# Mutating a minibinder against an FHA domain protein

The binder covers a patch of beta sheet and adjoining loops on a SMAD/FHA domain-containing protein from Dikarya. The strands offer aromatic and aliphatic side chains alongside aspartates, and the loops add polar and charged groups.

Target sequence: MGRDGHQQPDVLPEEEREKPNYSLSGALAAESNTKQGTVLKYHEPAEAAKPATPWRLYVYRGKELKDTLHLSQQSAYLLGRDAAVADIPLEDGSCSKQHAVLQFRQVGKKDAYGTMQRSVRPYLIDLGSTNGTYVNREEIPSERYYEVLSGDSLAFGDLDCDFVLLAET

Starting binder, 77 residues: SLEIIVTQRNGDIRVWFIPDKNIKVVDDEVEIYDDGTVVIRVKVYNKDTGEYIDITVTVKLDPSNPRQTIVVTVPLN

The predicted pose of the binder on its target:
Amino acid sequence: MGRDGHQQPDVLPEEEREKPNYSLSGALAAESNTKQGTVLKYHEPAEAAKPATPWRLYVYRGKELKDTLHLSQQSAYLLGRDAAVADIPLEDGSCSKQHAVLQFRQVGKKDAYGTMQRSVRPYLIDLGSTNGTYVNREEIPSERYYEVLSGDSLAFGDLDCDFVLLAET
Amino acid sequence: SLEIIVTQRNGDIRVWFIPDKNIKVVDDEVEIYDDGTVVIRVKVYNKDTGEYIDITVTVKLDPSNPRQTIVVTVPLN
Repeated sequence: MGRDGHQQPDVLPEEEREKPNYSLSGALAAESNTKQGTVLKYHEPAEAAKPATPWRLYVYRGKELKDTLHLSQQSAYLLGRDAAVADIPLEDGSCSKQHAVLQFRQVGKKDAYGTMQRSVRPYLIDLGSTNGTYVNREEIPSERYYEVLSGDSLAFGDLDCDFVLLAET
Repeated sequence: SLEIIVTQRNGDIRVWFIPDKNIKVVDDEVEIYDDGTVVIRVKVYNKDTGEYIDITVTVKLDPSNPRQTIVVTVPLN
């Protein structure tokens, strides 16, 4: 089970995209590093970007679908128990106030022909949570970007929910 | 309609249901075979028609591919 989603992005300057305009719509606004009086633990990286195509996050309790979240308008989504700052609330005491971030990042990977292809892909980063962040029932390393794929199931602390990520086609 | 997500992650096979607003999943049974065949039997209730509908979906996972996601859409009208 050796999924290593961490990659060093290729930051060569030939891409046309301006720096991601760090979202001012959510908890990850960078100017003051605060939201509603709360200091945010996380700053978006330079390669942050809105997803090129929409993604959905399906929230299940057991087998029951409880919510569908549409991930298209922000480059990053903060997950946590602190409802004042979290884009995605984690309603369980086992979760940290600022627990994790789902970060869309523009990264380069070589295709089968050796050509650098740049795309915006989702990454999960645990912000040093007390009880961990999990992808497909395996705990991910804290404070490192972990690439998540369409169909992956995410879990946070002991919250009895599965968050299933799916790319829209 | 009803969308069904079937995933394999290193041998761990999971099935998720995404019903439309008018559809409620009432019961399900999933059978998984050694050759990668997954048979999904699900009973749904259509709130608009008042009907219960039994659905059987069979998908085939490649046992040699440790990371697969299959999405099946079942029309219900």

Every structure and binding effect described here is a computed prediction, with no measurement behind it. Each candidate adds mutations to the running best, initially the starting binder, and is compared with it. Mutated residues always belong to the binder.

1. What do Asp28→Ser and Arg67→Tyr do together? Asp28 forms a salt bridge with the target's Lys63, and Arg67 rests against the target's Leu149. Result: the pair is predicted to stabilize the complex and becomes the running best. Neither new residue keeps a steady hold on the target, so the salt bridge appears dispensable, and the contacts leave the gain unexplained.

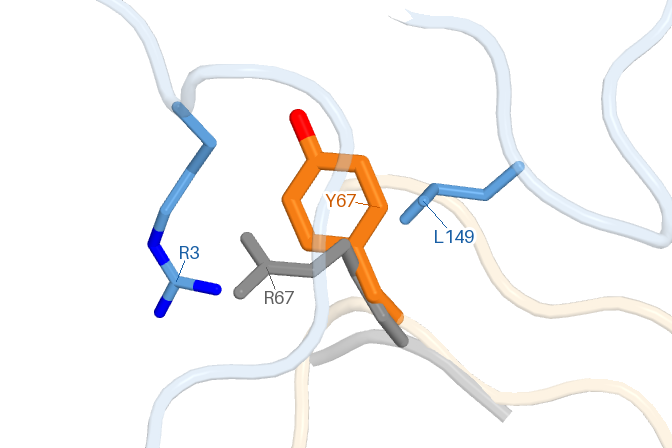
Arg67→Tyr near the target's Arg3 and Leu149, with the old side chain gray, the new one orange and target residues blue. Here and below, any dashes link polar atoms that lie close in one sampled model; the text counts only contacts that most of the models share.

2. How do Thr7→Val, Trp16→Tyr and Thr73→Val fare? Thr7 touches the target's Gly151, Trp16 spans its Tyr60, Asp162 and Val164, and Thr73 has no lasting partner. Result: the candidate comes out far behind in the prediction. Val7 keeps its contact and Val73 finds none, while Tyr16 no longer reaches Asp162. The smaller ring may cover this patch less well, though either lost threonine hydroxyl could also matter.

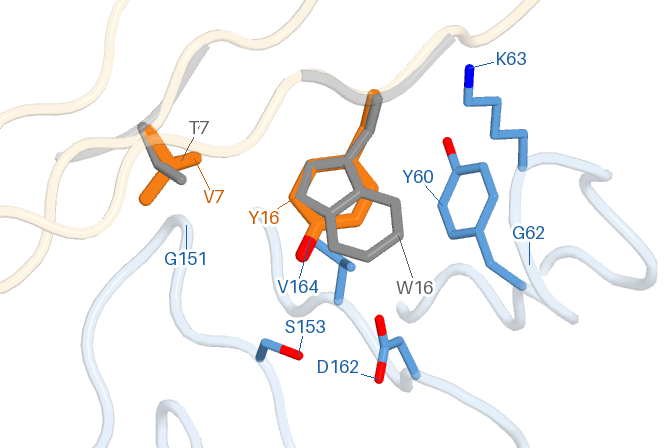
Trp16→Tyr and Thr7→Val, with the target's Tyr60, Gly151, Asp162 and Val164.

3. What follows from Ile5→Leu, Ile40→Val and Thr69→Asp? Ile5 lies against the target's Leu166, Ile40 makes no regular contact, and Thr69 hydrogen-bonds to the backbone of the target's Ser150. Result: the set is predicted to destabilize the complex. Leu5 still meets Leu166, but the binder's Val71 loses it, and Asp69 only grazes Ser150 and Gly151. A carboxylate cannot donate a hydrogen bond as threonine can, which may explain the setback.

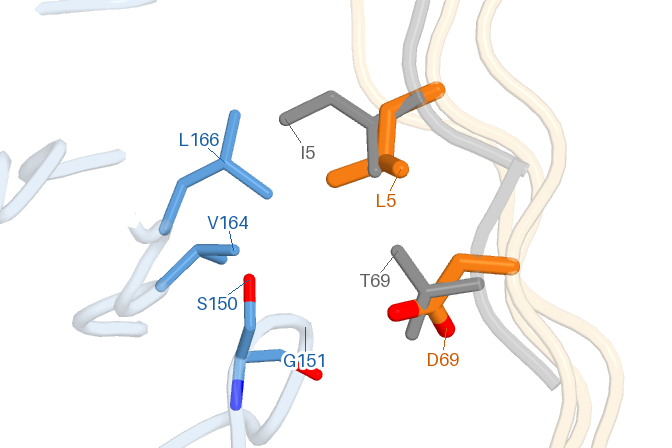
Thr69→Asp and Ile5→Leu, with the target's Ser150, Gly151, Val164 and Leu166.

4. What happens with two aromatics, Arg9→Phe and Asp12→Tyr? Arg9 leans on the target's Asn136, hydrogen-bonds to its Ser150 backbone and pairs with its Asp152. Asp12 forms a salt bridge with the target's Arg137. Result: this candidate falls far behind in the prediction. The binder cannot be placed reliably, plausibly because neither ring can supply the charge it replaces.

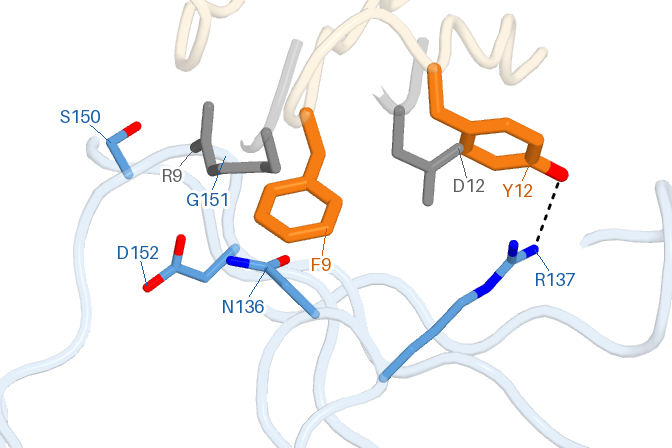
Arg9→Phe and Asp12→Tyr, with the target's Asn136, Arg137, Ser150 and Asp152.

5. Where do Phe17→Leu and Ile40→Val lead? Phe17 hydrogen-bonds through its backbone to the target's Tyr60, while Ile40 has no steady partner. Result: they are predicted to destabilize the complex greatly. The backbone bond survives, and the binder's Glu3 even gains a salt bridge with the target's Arg56. These contacts do not account for the loss, which might arise within the binder's own fold.

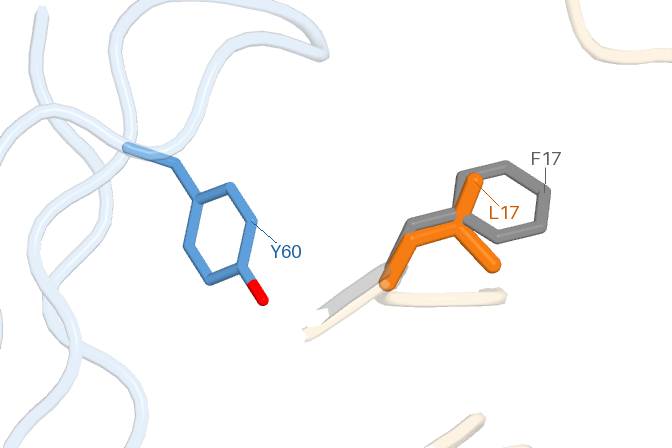
Phe17→Leu beside the target's Tyr60.

6. What about Ile5→Leu, Asn10→Lys and Ile40→Val? Of the old residues, only Ile5 reliably touches the target, at Leu166. Result: the trio comes out ahead in the prediction and is carried forward. Leu5 just brushes the target's Val164 and Leu166, while Lys10 reaches from a loop to form a salt bridge with its Glu138. That charge pair is the likeliest source of the gain, since the other two mutations also appear in candidates that lose.

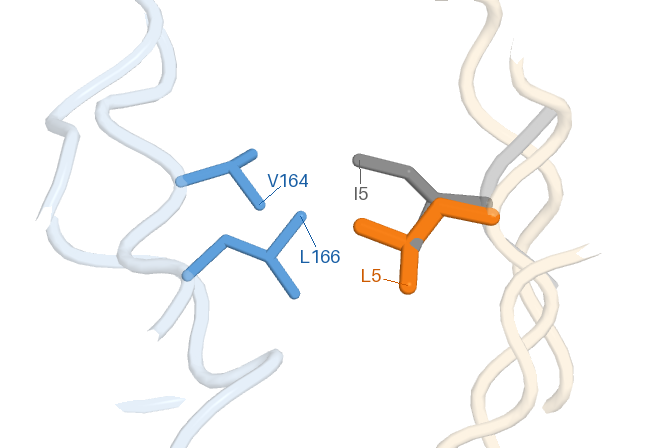
Ile5→Leu near the target's Val164 and Leu166.

7. How does the complex respond to Arg9→Trp, Phe17→Leu and Tyr67→Asp? Arg9 engages the target's Asn136, Ser150 and Asp152, Phe17 bonds to its Tyr60, and Tyr67 has no consistent contact. Result: the prediction puts this candidate far behind. Trp9 lies against Asn136 and Glu138 without arginine's polar bonds, the binder shifts, and its Asp12 parts from the target's Arg137. Those losses probably hurt, but Leu17 is already a suspect.

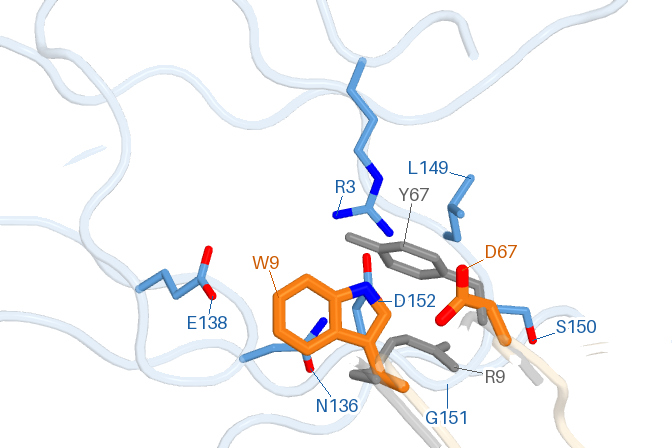
Arg9→Trp and Tyr67→Asp, with the target's Asn136, Glu138, Leu149 and Asp152.

8. What comes of Arg9→Ser with Arg14→Tyr? Arg9 pairs with the target's Asp152, while Arg14 hydrogen-bonds to its Ser153 and lies against Arg137, despite their like charges. Result: the pair is predicted to destabilize the complex severely. Both new residues hydrogen-bond to the target's Asn136, but the binder moves, and its Asp12 and Val71 lose their partners. Neutral hydrogen bonds seem a poor exchange for the arginines' interactions.

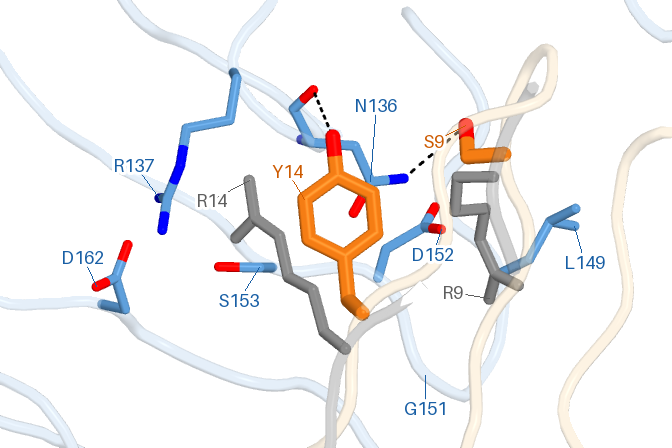
Arg9→Ser and Arg14→Tyr, with the target's Asn136, Arg137, Asp152 and Ser153.

9. What is the effect of Ile18→Leu and Thr69→Ala? Ile18 sits against the target's Tyr58, and Thr69 bonds to its Ser150 backbone. Result: the candidate comes out behind in the prediction. The binder repositions, with Leu18 and now Pro19 touching Tyr58. Ala69 has no hydroxyl and only skims the loop, so the missing hydrogen bond is a plausible cause.

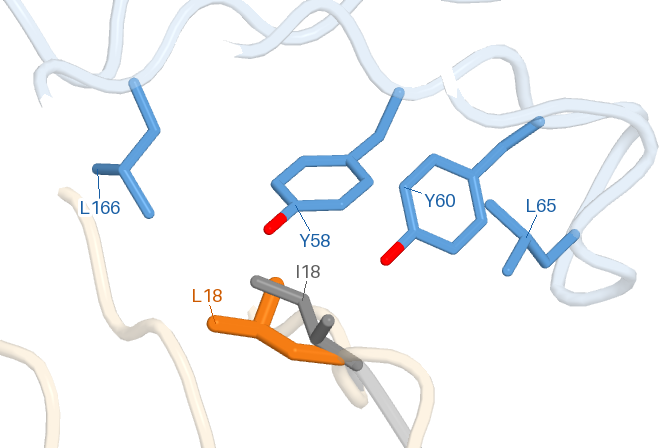
Ile18→Leu with the target's Tyr58, Tyr60, Leu65 and Leu166.

10. How do Leu5→Met and Arg9→Thr compare with the running best? Leu5 lightly touches the target's Val164 and Leu166, and Arg9 links its Asn136, Ser150 and Asp152. Result: a large destabilization is predicted. Met5 settles against Tyr58, Val164 and Leu166, but Thr9 retains only Asn136. The added hydrophobic contact apparently cannot make up for arginine's salt bridge and hydrogen bond.

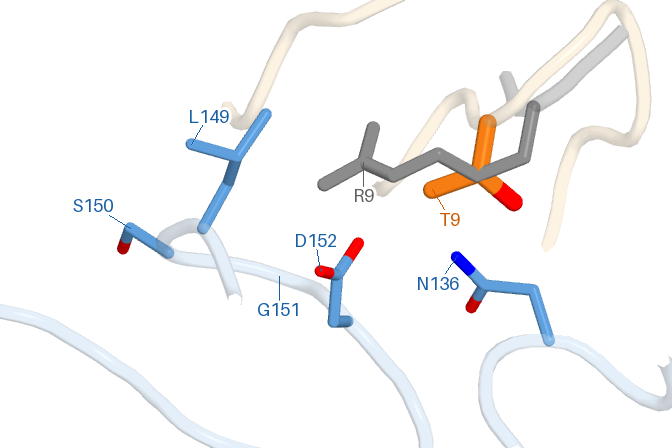
Arg9→Thr with the target's Asn136, Ser150 and Asp152.

11. What happens when Arg9→Phe joins Phe17→Leu? Arg9 makes polar bonds to the target's Ser150 and Asp152, and Phe17's backbone bonds to its Tyr60. Result: the combination lands far behind in the prediction. Leu17 keeps its bond, Phe9 touches only the target's Asn136, and the binder's Val71 leaves Leu166. Both mutations appear in earlier losses, so either could be responsible.

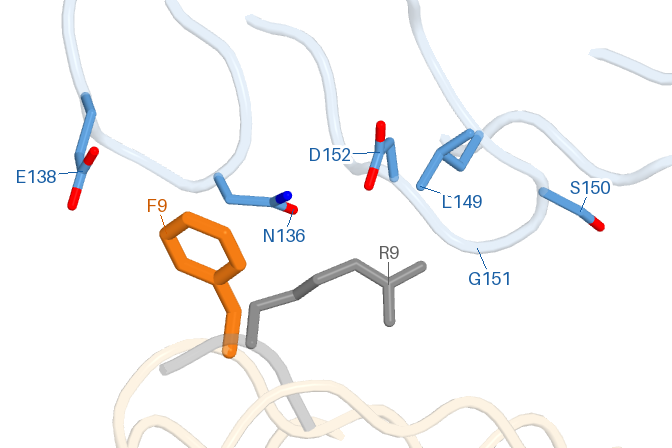
Arg9→Phe with the target's Asn136, Glu138, Ser150 and Asp152.

12. What do Phe17→Met and Tyr67→Glu bring? Phe17 meets the target's Tyr60 through its backbone, and Tyr67 has no fixed partner. Result: the candidate comes out about level in the prediction, and the running best stays. Met17 preserves the bond, and Glu67 grazes the target's Leu149. Unless their effects cancel, neither position strictly needs an aromatic ring.

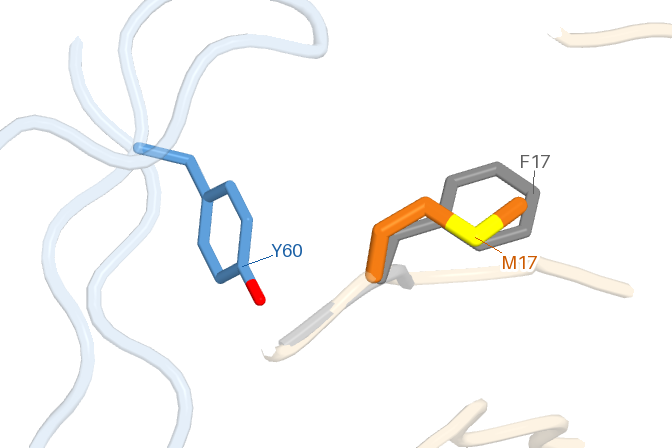
Phe17→Met beside the target's Tyr60.

13. Where do Arg14→Leu and Val71→Ala leave the design? Arg14 contacts the target's Arg137 and Ser153, and Val71 rests on its Leu166. Result: they are predicted to destabilize the complex sharply. In a shifted pose, Leu14 only brushes the target's Lys63, Ala71 has no steady contact, and the binder's Asp12 loses Arg137. Arg14 may help hold the binder in register, though the trimmed valine could contribute.

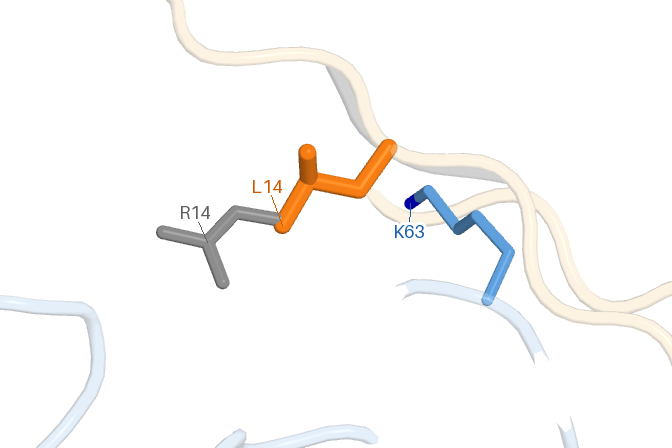
Arg14→Leu near the target's Lys63, with the old binder overlaid on the new pose.

14. How do Ile18→Val, Tyr67→Ile and Thr69→Arg play out? Ile18 touches the target's Tyr58, Tyr67 lacks a steady contact, and Thr69 bonds to the target's Ser150 backbone. Result: the set trails far behind in the prediction. The binder slides, putting Ile67 on the target's Ser150, Gly151 and Leu166, and Arg69 on Leu166 and the Ala167 backbone. Arginine may be too long for threonine's site, although Val18 is also in question.

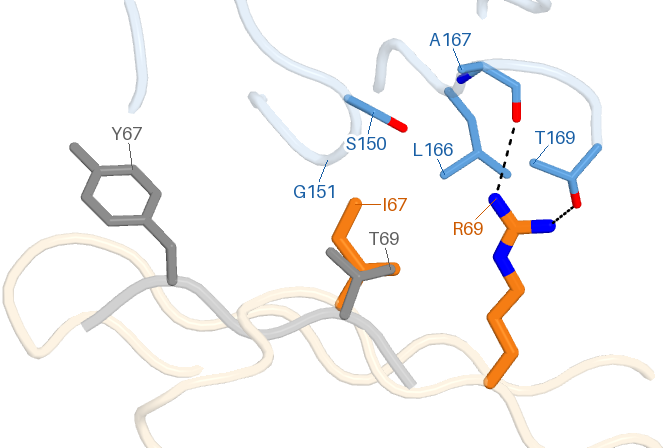
Thr69→Arg and Tyr67→Ile, with the target's Ser150, Gly151, Leu166 and Ala167, and the old binder overlaid on the new pose.

15. What do Thr69→Asn and Val71→Ile change? Thr69 bonds to the target's Ser150 backbone, and Val71 touches its Leu166. Result: the pair is predicted to stabilize the complex and becomes the running best. Asn69 keeps the hydrogen bond, while Ile71 has no lasting target contact. A compact amide may suit this loop, but the contacts show no clear gain and neither mutation is tested alone.

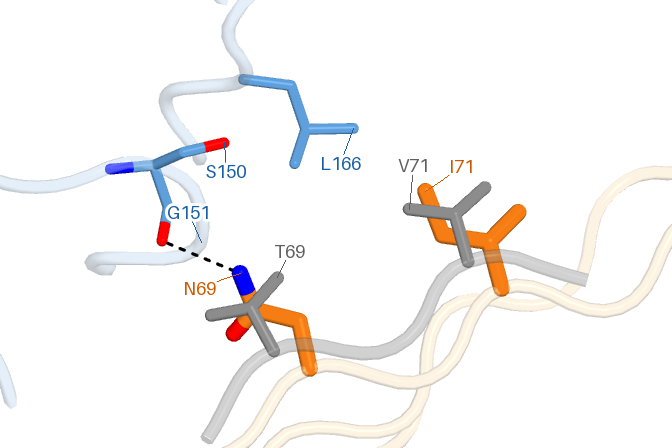
Thr69→Asn and Val71→Ile, with the target's Ser150, Gly151 and Leu166.

16. What results from Leu5→Tyr and Arg14→Glu? Leu5 lies on the target's Leu166. Arg14, beside the target's Arg137, bonds to Ser153 and now also pairs with Asp162. Result: this candidate finishes far behind in the prediction. Tyr5 keeps Leu166 and Glu14 pairs with Arg137, but the binder shifts and Asp12 loses that same partner. Relieving the like-charge contact seems to cost more than it returns.

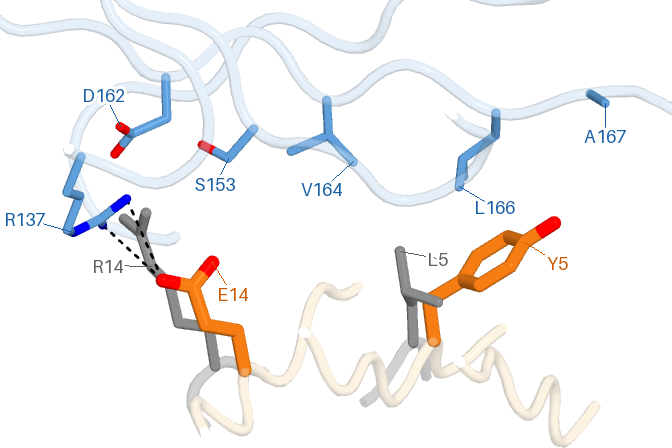
Arg14→Glu and Leu5→Tyr, with the target's Arg137, Ser153, Asp162 and Leu166.

17. How do Asp12→Ser and Ile18→Val perform? Asp12 pairs with the target's Arg137, and Ile18 leans on its Tyr58. Result: they are predicted to destabilize the complex substantially. The pose changes, with Val18 still on Tyr58 and Ser12 left without a steady partner. The missing salt bridge is a likely cause, though Val18 also features in another heavy loss.

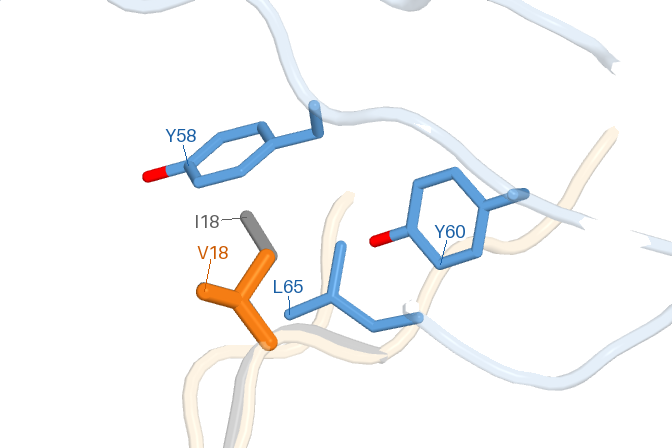
Ile18→Val with the target's Tyr58, Tyr60 and Leu65, and the old binder overlaid on the new pose.

18. What is the outcome of Phe17→Met and Asn69→Gln? Phe17 bonds to the target's Tyr60, and Asn69 to its Ser150 backbone. Result: the prediction places the pair far behind. Met17 keeps its bond, and Gln69 hydrogen-bonds to Ser150 and the Gly151 backbone, so contacts alone do not explain the drop. Because Met17 appears in a level candidate, suspicion falls on glutamine's extra length and flexibility.

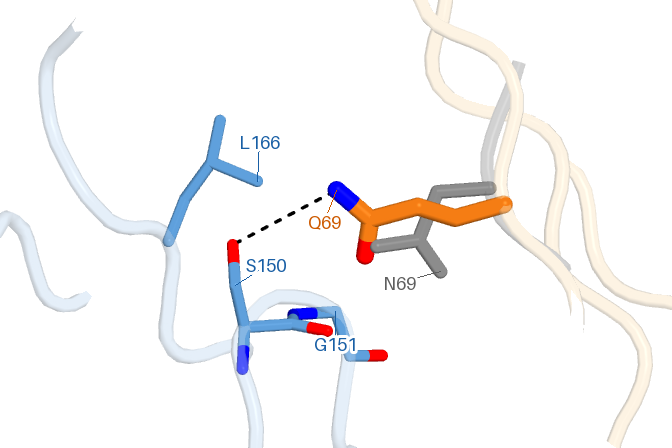
Asn69→Gln with the target's Ser150, Gly151 and Leu166.

Candidate 15 is the overall best, far ahead of the starting binder in the prediction and with a confidently modelled interface. It carries Ile5→Leu, Asn10→Lys, Asp28→Ser, Ile40→Val, Arg67→Tyr, Thr69→Asn and Val71→Ile.

Final binder: SLEILVTQRKGDIRVWFIPDKNIKVVDSEVEIYDDGTVVVRVKVYNKDTGEYIDITVTVKLDPSNPYQNIIVTVPLN

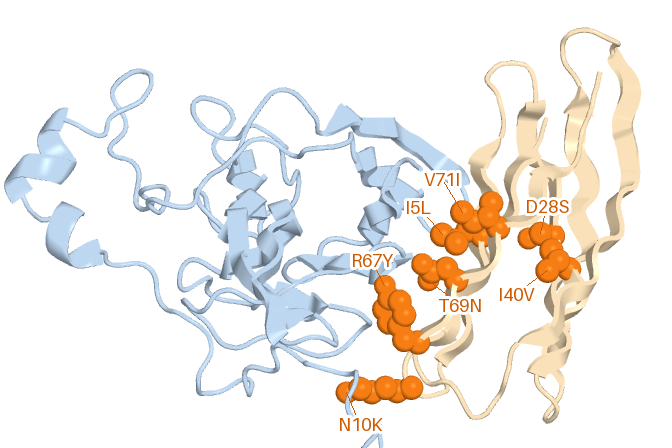
The whole final complex, with the target pale blue, the binder pale orange and side chains that differ from the start as orange spheres.

For this target, the predictions favor a set of matched charges. The binder's Arg9 pairs with the target's Asp152 and bonds to its Ser150 and Gly151 backbone, Lys10 pairs with Glu138, Asp12 with Arg137, and Arg14 with Asp162 and Ser153. Beside these, they favor hydrophobic cover: the large Trp16 over the target's Tyr60, Asp162 and Val164, Ile18 on Tyr58, and Leu5 on Leu166. Phe17 adds a backbone bond to Tyr60, and position 69 does best with a short hydrogen-bond donor facing Ser150. Position 67 looks more forgiving, although Tyr67 touches the target's Leu149 in the final model.

With the caution that mutations are always tested in groups, the predictions argue against replacing Arg9, Asp12 or Arg14, shrinking Trp16, changing Ile18, putting leucine at 17, or giving 69 a long, acidic or nonpolar side chain.